Designing a minibinder against an EVE domain

The target was an EVE domain from Pseudomonadota, possibly one part of a larger protein. Its binding site combined a strand available for backbone pairing with neighbouring hydrophobic side chains, loops and a helix.

Target sequence: MTRYWIAVACYEHVRIGREGGFMQVCHGKATPLKRLREGDIVAYYSPTERLGEKSPCQSFTSIGRVAGGEPYQVHMFDEFYPYRRDVVWFDAQVARLDHCWPD

Starting minibinder, 82 residues: MAKYYIKSAELIGRDGKVLEKLPVDNEYDEDDNPLAELLDQMDGSALGEVEFDENGNIKNVYAYVDDPDKPYEAVKYTFEKR

Structure prediction before any mutation:
Amino acid sequence: MTRYWIAVACYEHVRIGREGGFMQVCHGKATPLKRLREGDIVAYYSPTERLGEKSPCQSFTSIGRVAGGEPYQVHMFDEFYPYRRDVVWFDAQVARLDHCWPD
Amino acid sequence: MAKYYIKSAELIGRDGKVLEKLPVDNEYDEDDNPLAELLDQMDGSALGEVEFDENGNIKNVYAYVDDPDKPYEAVKYTFEKR
Repeated sequence: MTRYWIAVACYEHVRIGREGGFMQVCHGKATPLKRLREGDIVAYYSPTERLGEKSPCQSFTSIGRVAGGEPYQVHMFDEFYPYRRDVVWFDAQVARLDHCWPD
Repeated sequence: MAKYYIKSAELIGRDGKVLEKLPVDNEYDEDDNPLAELLDQMDGSALGEVEFDENGNIKNVYAYVDDPDKPYEAVKYTFEKR
């Protein structure tokens, strides 16, 4: 049974994940990612365009299917070592939530 | 974004039972979208599992809690679409 999930990140971070084929949540924590199973559908909601800036986005900005594998830790920058989960992201505007979600 | 307002919020125990019903603010005007407002406040801290109704509208979102000191595992938000 396919499960459906919403995750939250600013659009800038969503774009990074789309380029890399992955997602991060909860400031890089592993435990939430362990709830996901291969084949689940995940959608990003973005409150803002960039973290820490007054640049509202307030839109669902990506949707994809969780890939196989376990969460894995990477080094992004400085002392930031987030966990990631691989995702096959669907094509952008054509795959907006209005089309992929029944409403 | 489609508009949803919060119909109920419930603390869900680790056995899946409703432990408590939380107060819900029903004072929404036509320009509000409480689902979007909830998501705006989440600061990337929760992963929400979504259940749809028979028409494909969002019905429930389970905001899972990663805190063993809490007596509940999730907050279940039930929505109604406008």

All structures and outcomes here were model predictions, and experiments might show something different.

At the start, the binder's third strand paired with the target's backbone at Y4 and I6, while its first helix lay against target Y45. Each variant was built on the best design so far and compared with it, and its mutations were carried forward only if it ranked higher.

1. D66E lengthened an acidic binder loop residue that rested against target T31. The variant ranked about the same. Glutamate formed a salt bridge with target R35 but gave up T31, perhaps an even trade.

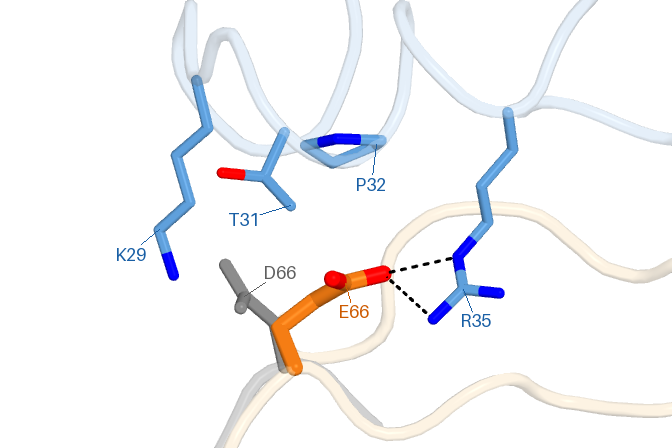
D66E is shown near target K29, T31, P32 and R35, with the old side chain gray, the new one orange and target residues blue. Only one of the repeated predictions is pictured each time, with dashes for its possible hydrogen bonds; the text counts only contacts that most of the models share.

2. D43W put a large aromatic ring on a loop residue that only grazed target H27. The ranking hardly moved. Tryptophan settled against target V8 while binder M42 lost its contact there, so one hydrophobic group may simply have replaced another.

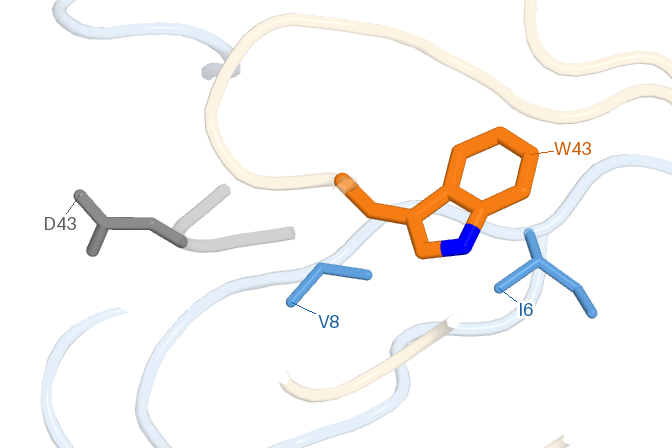
D43W is shown near target I6 and V8, with the old binder overlaid on the new pose.

3. K70L+R82L replaced two positively charged loop residues, neither in steady contact with the target. This variant ranked level with the starting design. The leucines also stayed clear of the interface, which probably explained the result despite some reshuffled contacts elsewhere.

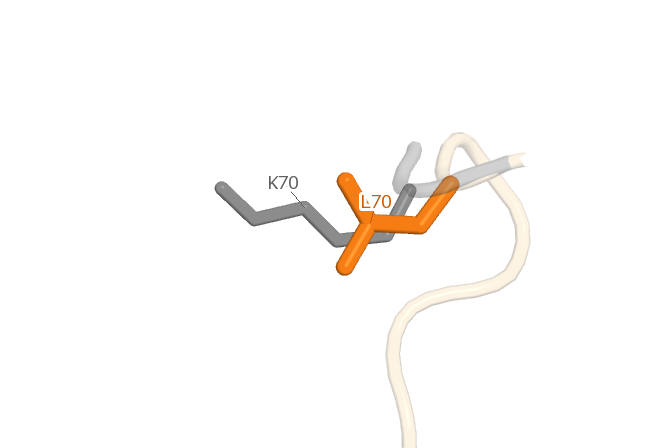
K70L is shown, with no target residue near enough to draw.

4. L47M changed a third-strand residue nestled among target W5, A7, P32 and L36. It ranked neither higher nor lower. Methionine exchanged W5 for target V25 and kept the rest, suggesting that this hollow accepted either medium-sized hydrophobic side chain.

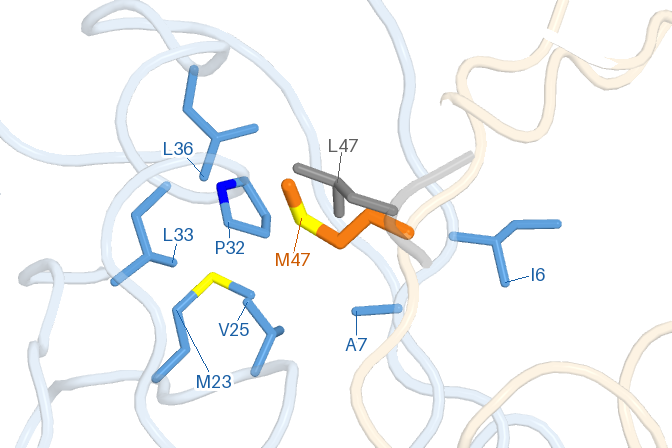
L47M is shown among target I6, A7, M23, V25, P32, L33 and L36.

5. D32Y+G48F altered a loop aspartate with no lasting target contact and a third-strand glycine whose backbone hydrogen-bonded to target I6. The pair ranked higher and became the best design so far. F48 kept that bond and leaned on target V8. Binder A46 gained a backbone bond to V8 and binder E73 a salt bridge to target R35, although the bond to target C26 was lost. Since Y32 stayed off the interface, a ring covering the target's hydrophobic strand was the likelier cause, but neither mutation was tested alone.

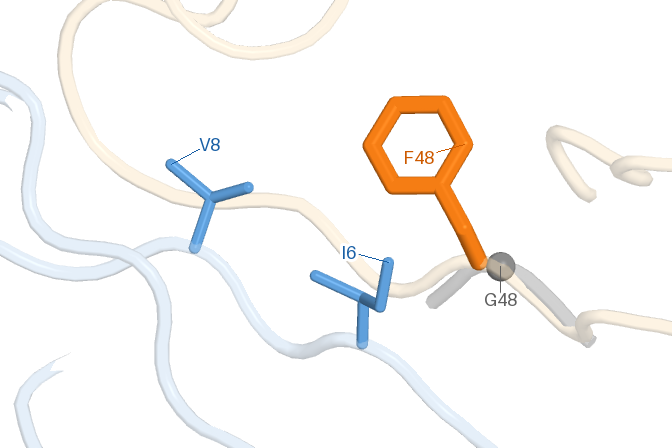
G48F is shown beside target I6 and V8.

6. L39N+G44F replaced a helix leucine lying against target I6, V8 and Y45, and a loop glycine that skimmed the target around V8 and H27. The result ranked lower. N39 retained only V8, F44 found no steady partner, and the binder shifted, breaking the hydrogen bonds from its D40 to target Y45 and Q58. A polar amide probably suited this oily patch poorly, though losing glycine's flexibility may also have hurt.

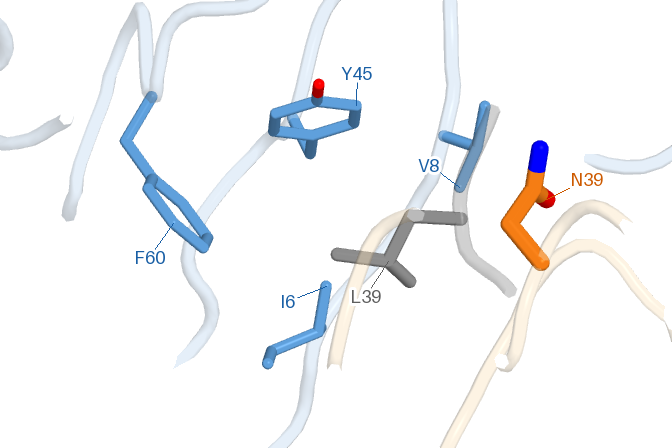
L39N is shown with target I6, V8, Y45 and F60.

7. F48R placed a charged side chain where phenylalanine had covered target V8. This variant ranked lower. The backbone bond to target I6 survived, but both R48 and binder A46 were out of contact with V8. New contacts with target V25, C26 and K29 apparently could not replace hydrophobic packing along the strand.

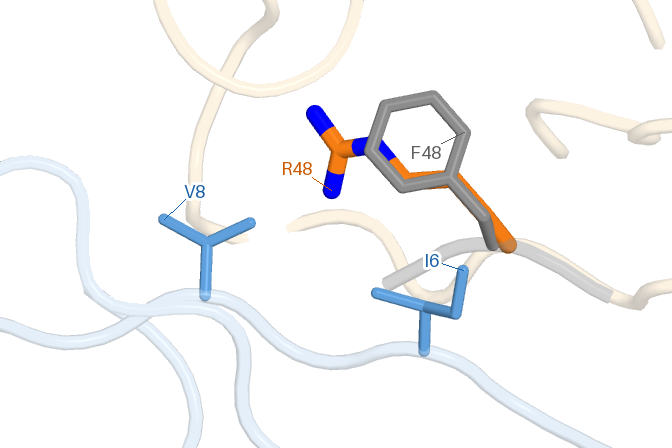
F48R is shown beside target I6 and V8.

8. L39K+K81M changed the leucine touching target I6, V8 and Y45, along with a fifth-strand lysine off the interface. The design ranked far lower. Neither new residue held a target contact, the pose moved, and binder D40 again let go of target Y45 and Q58. Burying a charge is costly, and both variants at position 39 pointed to a need for a hydrophobic residue, although each carried a second mutation.

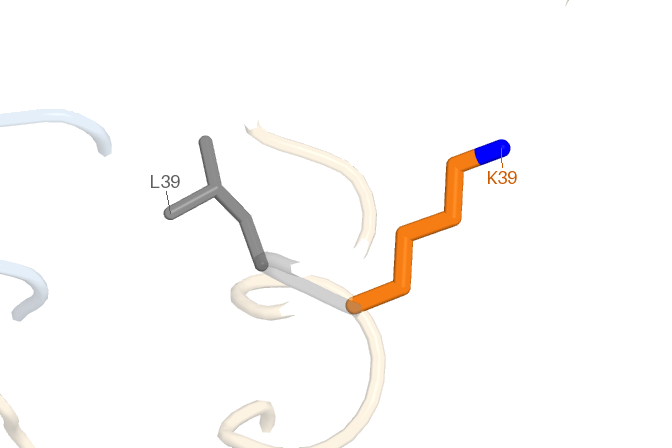
L39K is shown with the old binder overlaid on the new pose and no target residue close enough to draw.

9. A36I+D66A enlarged a helix alanine that just brushed target Y45 and trimmed the loop aspartate, which by then touched target T31 and P32 and formed a salt bridge with R35. The variant ranked higher, and both mutations were kept. I36 reached target Y45 and F60, A66 sat against target C26, K29 and P32, and binder L35 met target I6. Broader nonpolar packing seemed to outweigh the lost salt bridge and hydrogen bonds to target Q58 and V8, though each mutation's share remained unknown.

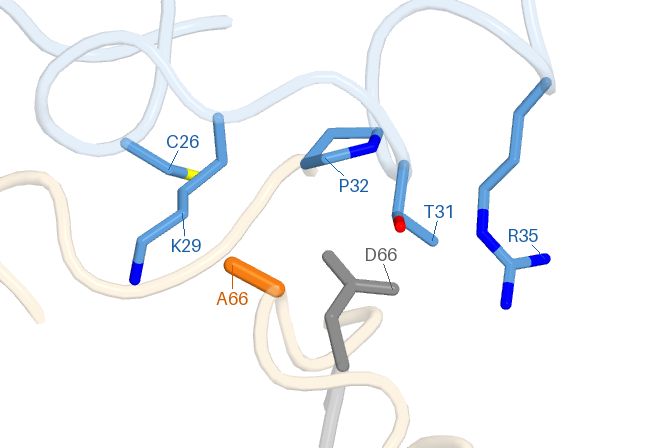
D66A is shown with target C26, K29, T31, P32 and R35.

10. D40E+F48L lengthened the helix aspartate hydrogen-bonded to target Y45 and replaced the ring then resting on target I6. The ranking was essentially unchanged, so neither was kept. E40 preserved the bond and reached target P47. L48 kept only its backbone bond, while binder M42 and A46 regained target V8. These gains may have balanced the loss of the ring.

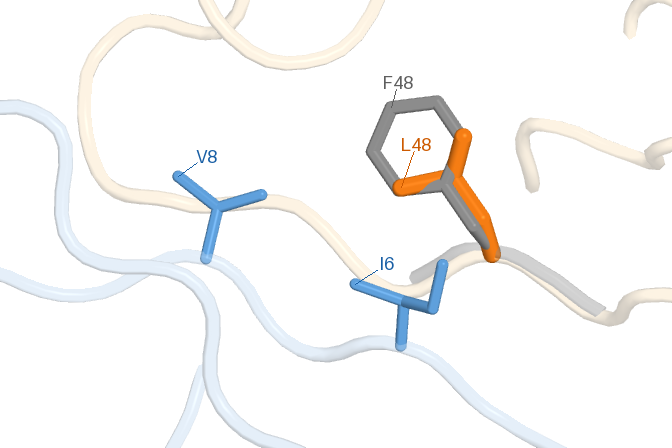
F48L is shown beside target I6 and V8.

11. E49D+Y64L shrank two strand residues that both touched target W5, with the tyrosine also lying along target R35. Together they ranked lower. D49 still reached W5, whereas L64 left it, touching target P32 and R35. Losing aromatic contact with the tryptophan was a plausible cause, but aspartate's poor fit to strands could have contributed.

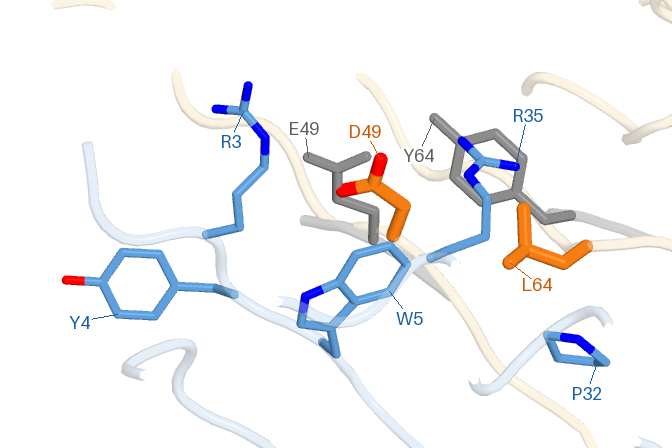
E49D+Y64L is shown with target R3, Y4, W5, P32 and R35.

12. F48Y+E49S added a hydroxyl to the ring on target I6 and shortened its neighbour on target W5. This pair ranked lower than the best design so far. Y48 kept the backbone bond and moved its packing to target V8, S49 still touched W5, and binder A46 regained its bond to V8. The contacts did not explain the drop.

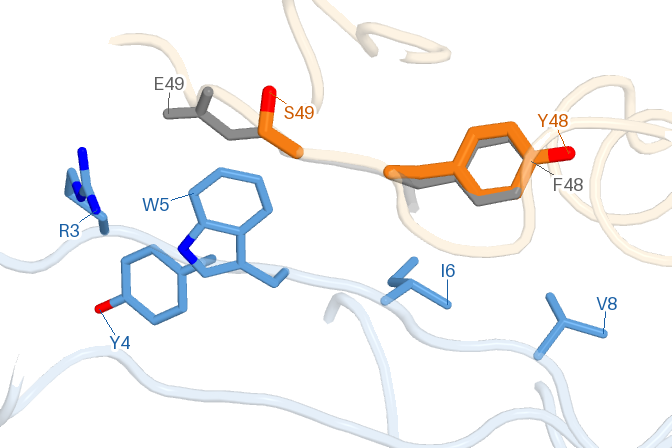
F48Y+E49S is shown with target R3, Y4, W5, I6 and V8.

13. M1R+L47W changed the binder's first residue, then against target D98, and the strand leucine among target W5, A7 and P32. The combination ranked lower. R1 had no stable partner. W47 left A7 and spread to target C26, R35 and L36, while binder L39 lost target V8 and the F48 ring lost target I6. The bulky indole may have disturbed the neighbouring fit at a position that had tolerated methionine.

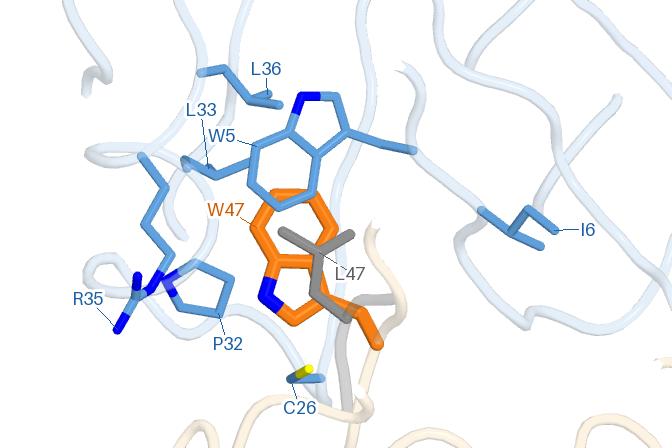
L47W is shown among target W5, I6, C26, P32, L33, R35 and L36.

14. M42V put a short, branched side chain in place of a loop methionine that no longer had a steady target contact. It ranked higher, giving a new best design so far. V42 met target V8, and nearby binder S45 hydrogen-bonded to the target backbone at V8 and C26. This mutation stood alone and so earned the credit, probably by settling the loop leading into the third strand.

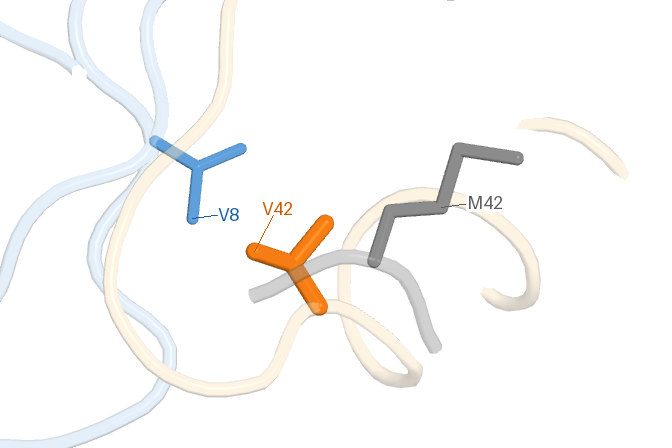
M42V is shown beside target V8.

15. S45D+A66D put negative charges in place of that serine, bonded to target V8 and C26, and the alanine against target C26 and K29. The variant ranked lower. D45 traded the serine's bonds for one to the backbone of target H27, and D66 recovered its salt bridge with target R35. Aspartate cannot donate a hydrogen bond as a hydroxyl does, which may have mattered, as may the reversal of D66A.

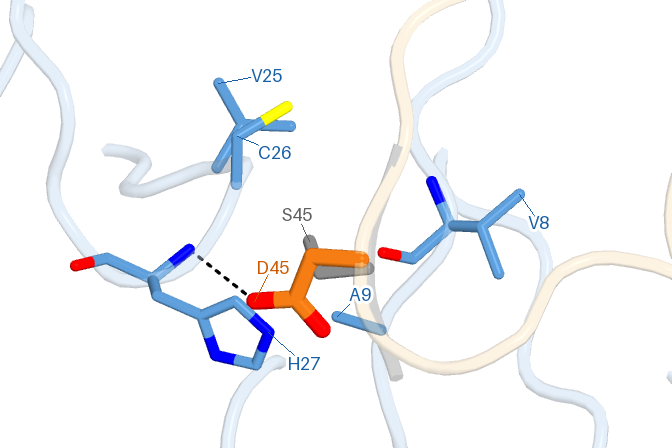
S45D is shown with target V8, A9, V25, C26 and H27.

16. S45T+E73I added a methyl group to the same hydrogen-bonding serine and replaced the fifth-strand glutamate paired with target R35. A lower ranking followed. T45 preserved the bonds to target V8 and C26 and also touched H27, but I73 scarcely reached R35. The missing salt bridge was the likelier explanation, although a cost from threonine could not be excluded.

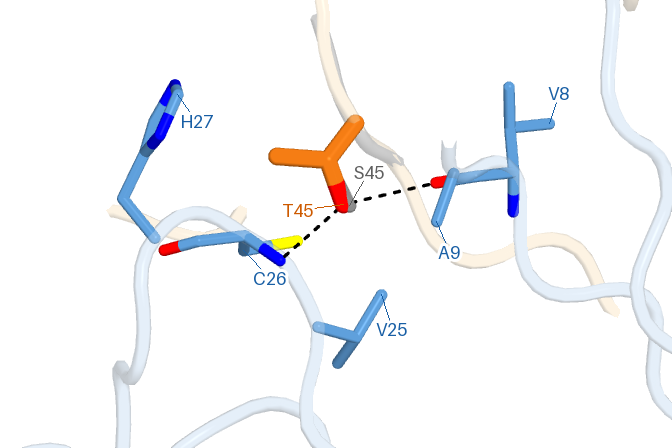
S45T is shown with target V8, A9, V25, C26 and H27.

17. F48T substituted a small polar residue for the phenylalanine, whose ring was back against target V8. It ranked far lower. T48 maintained the backbone bond to target I6 but lost V8. Threonine generally suits strands, so the fall suggested that this position needed hydrophobic bulk as well as backbone pairing.

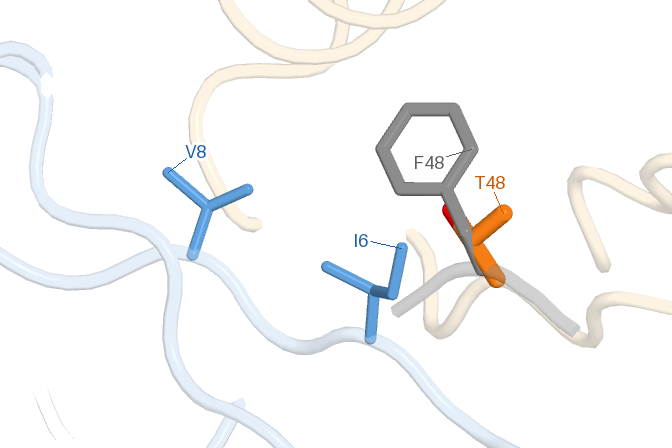
F48T is shown beside target I6 and V8.

The best design overall was variant 14, which carried D32Y+A36I+M42V+G48F+D66A. It ranked far higher than the start, and its interface was predicted with confidence.

Final sequence: MAKYYIKSAELIGRDGKVLEKLPVDNEYDEDYNPLIELLDQVDGSALFEVEFDENGNIKNVYAYVADPDKPYEAVKYTFEKR

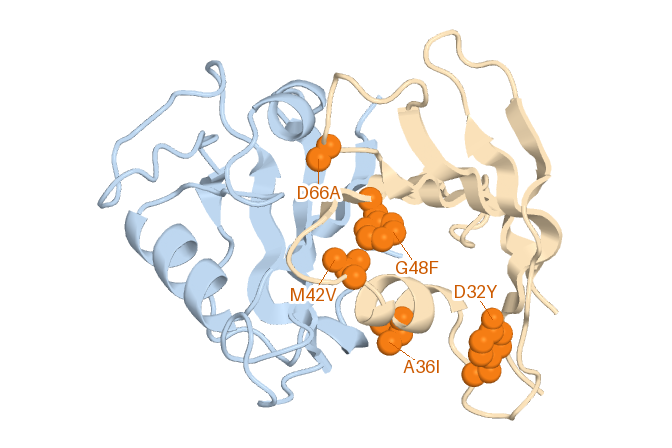
The whole final complex is shown with the target pale blue, the binder pale orange and side chains that differ from the start as orange spheres.

The predictions favored a binder whose strand paired with target V8, I6 and Y4 through positions 46, 48 and 50, with binder F52 against target Y4 and W101. Position 48 did best with a large hydrophobic side chain such as phenylalanine, with leucine tolerated alongside D40E, and position 47 suited leucine or methionine. On the binder helix, hydrophobic I36 and L39 covered target Y45 and F60, while an acid at 40 hydrogen-bonded to Y45.

Around that core, the favored binder had a compact valine at 42, a small hydroxyl at 45, an aromatic ring at 64 against target W5, alanine at 66, and glutamate at 73 facing target R35. The predictions argued most directly against arginine or threonine at 48. With less certainty, because the mutations came in pairs, they also disfavored polar or charged residues at 39, tryptophan at 47, aspartate at 45, shorter side chains at 49, and the loss of Y64 or E73.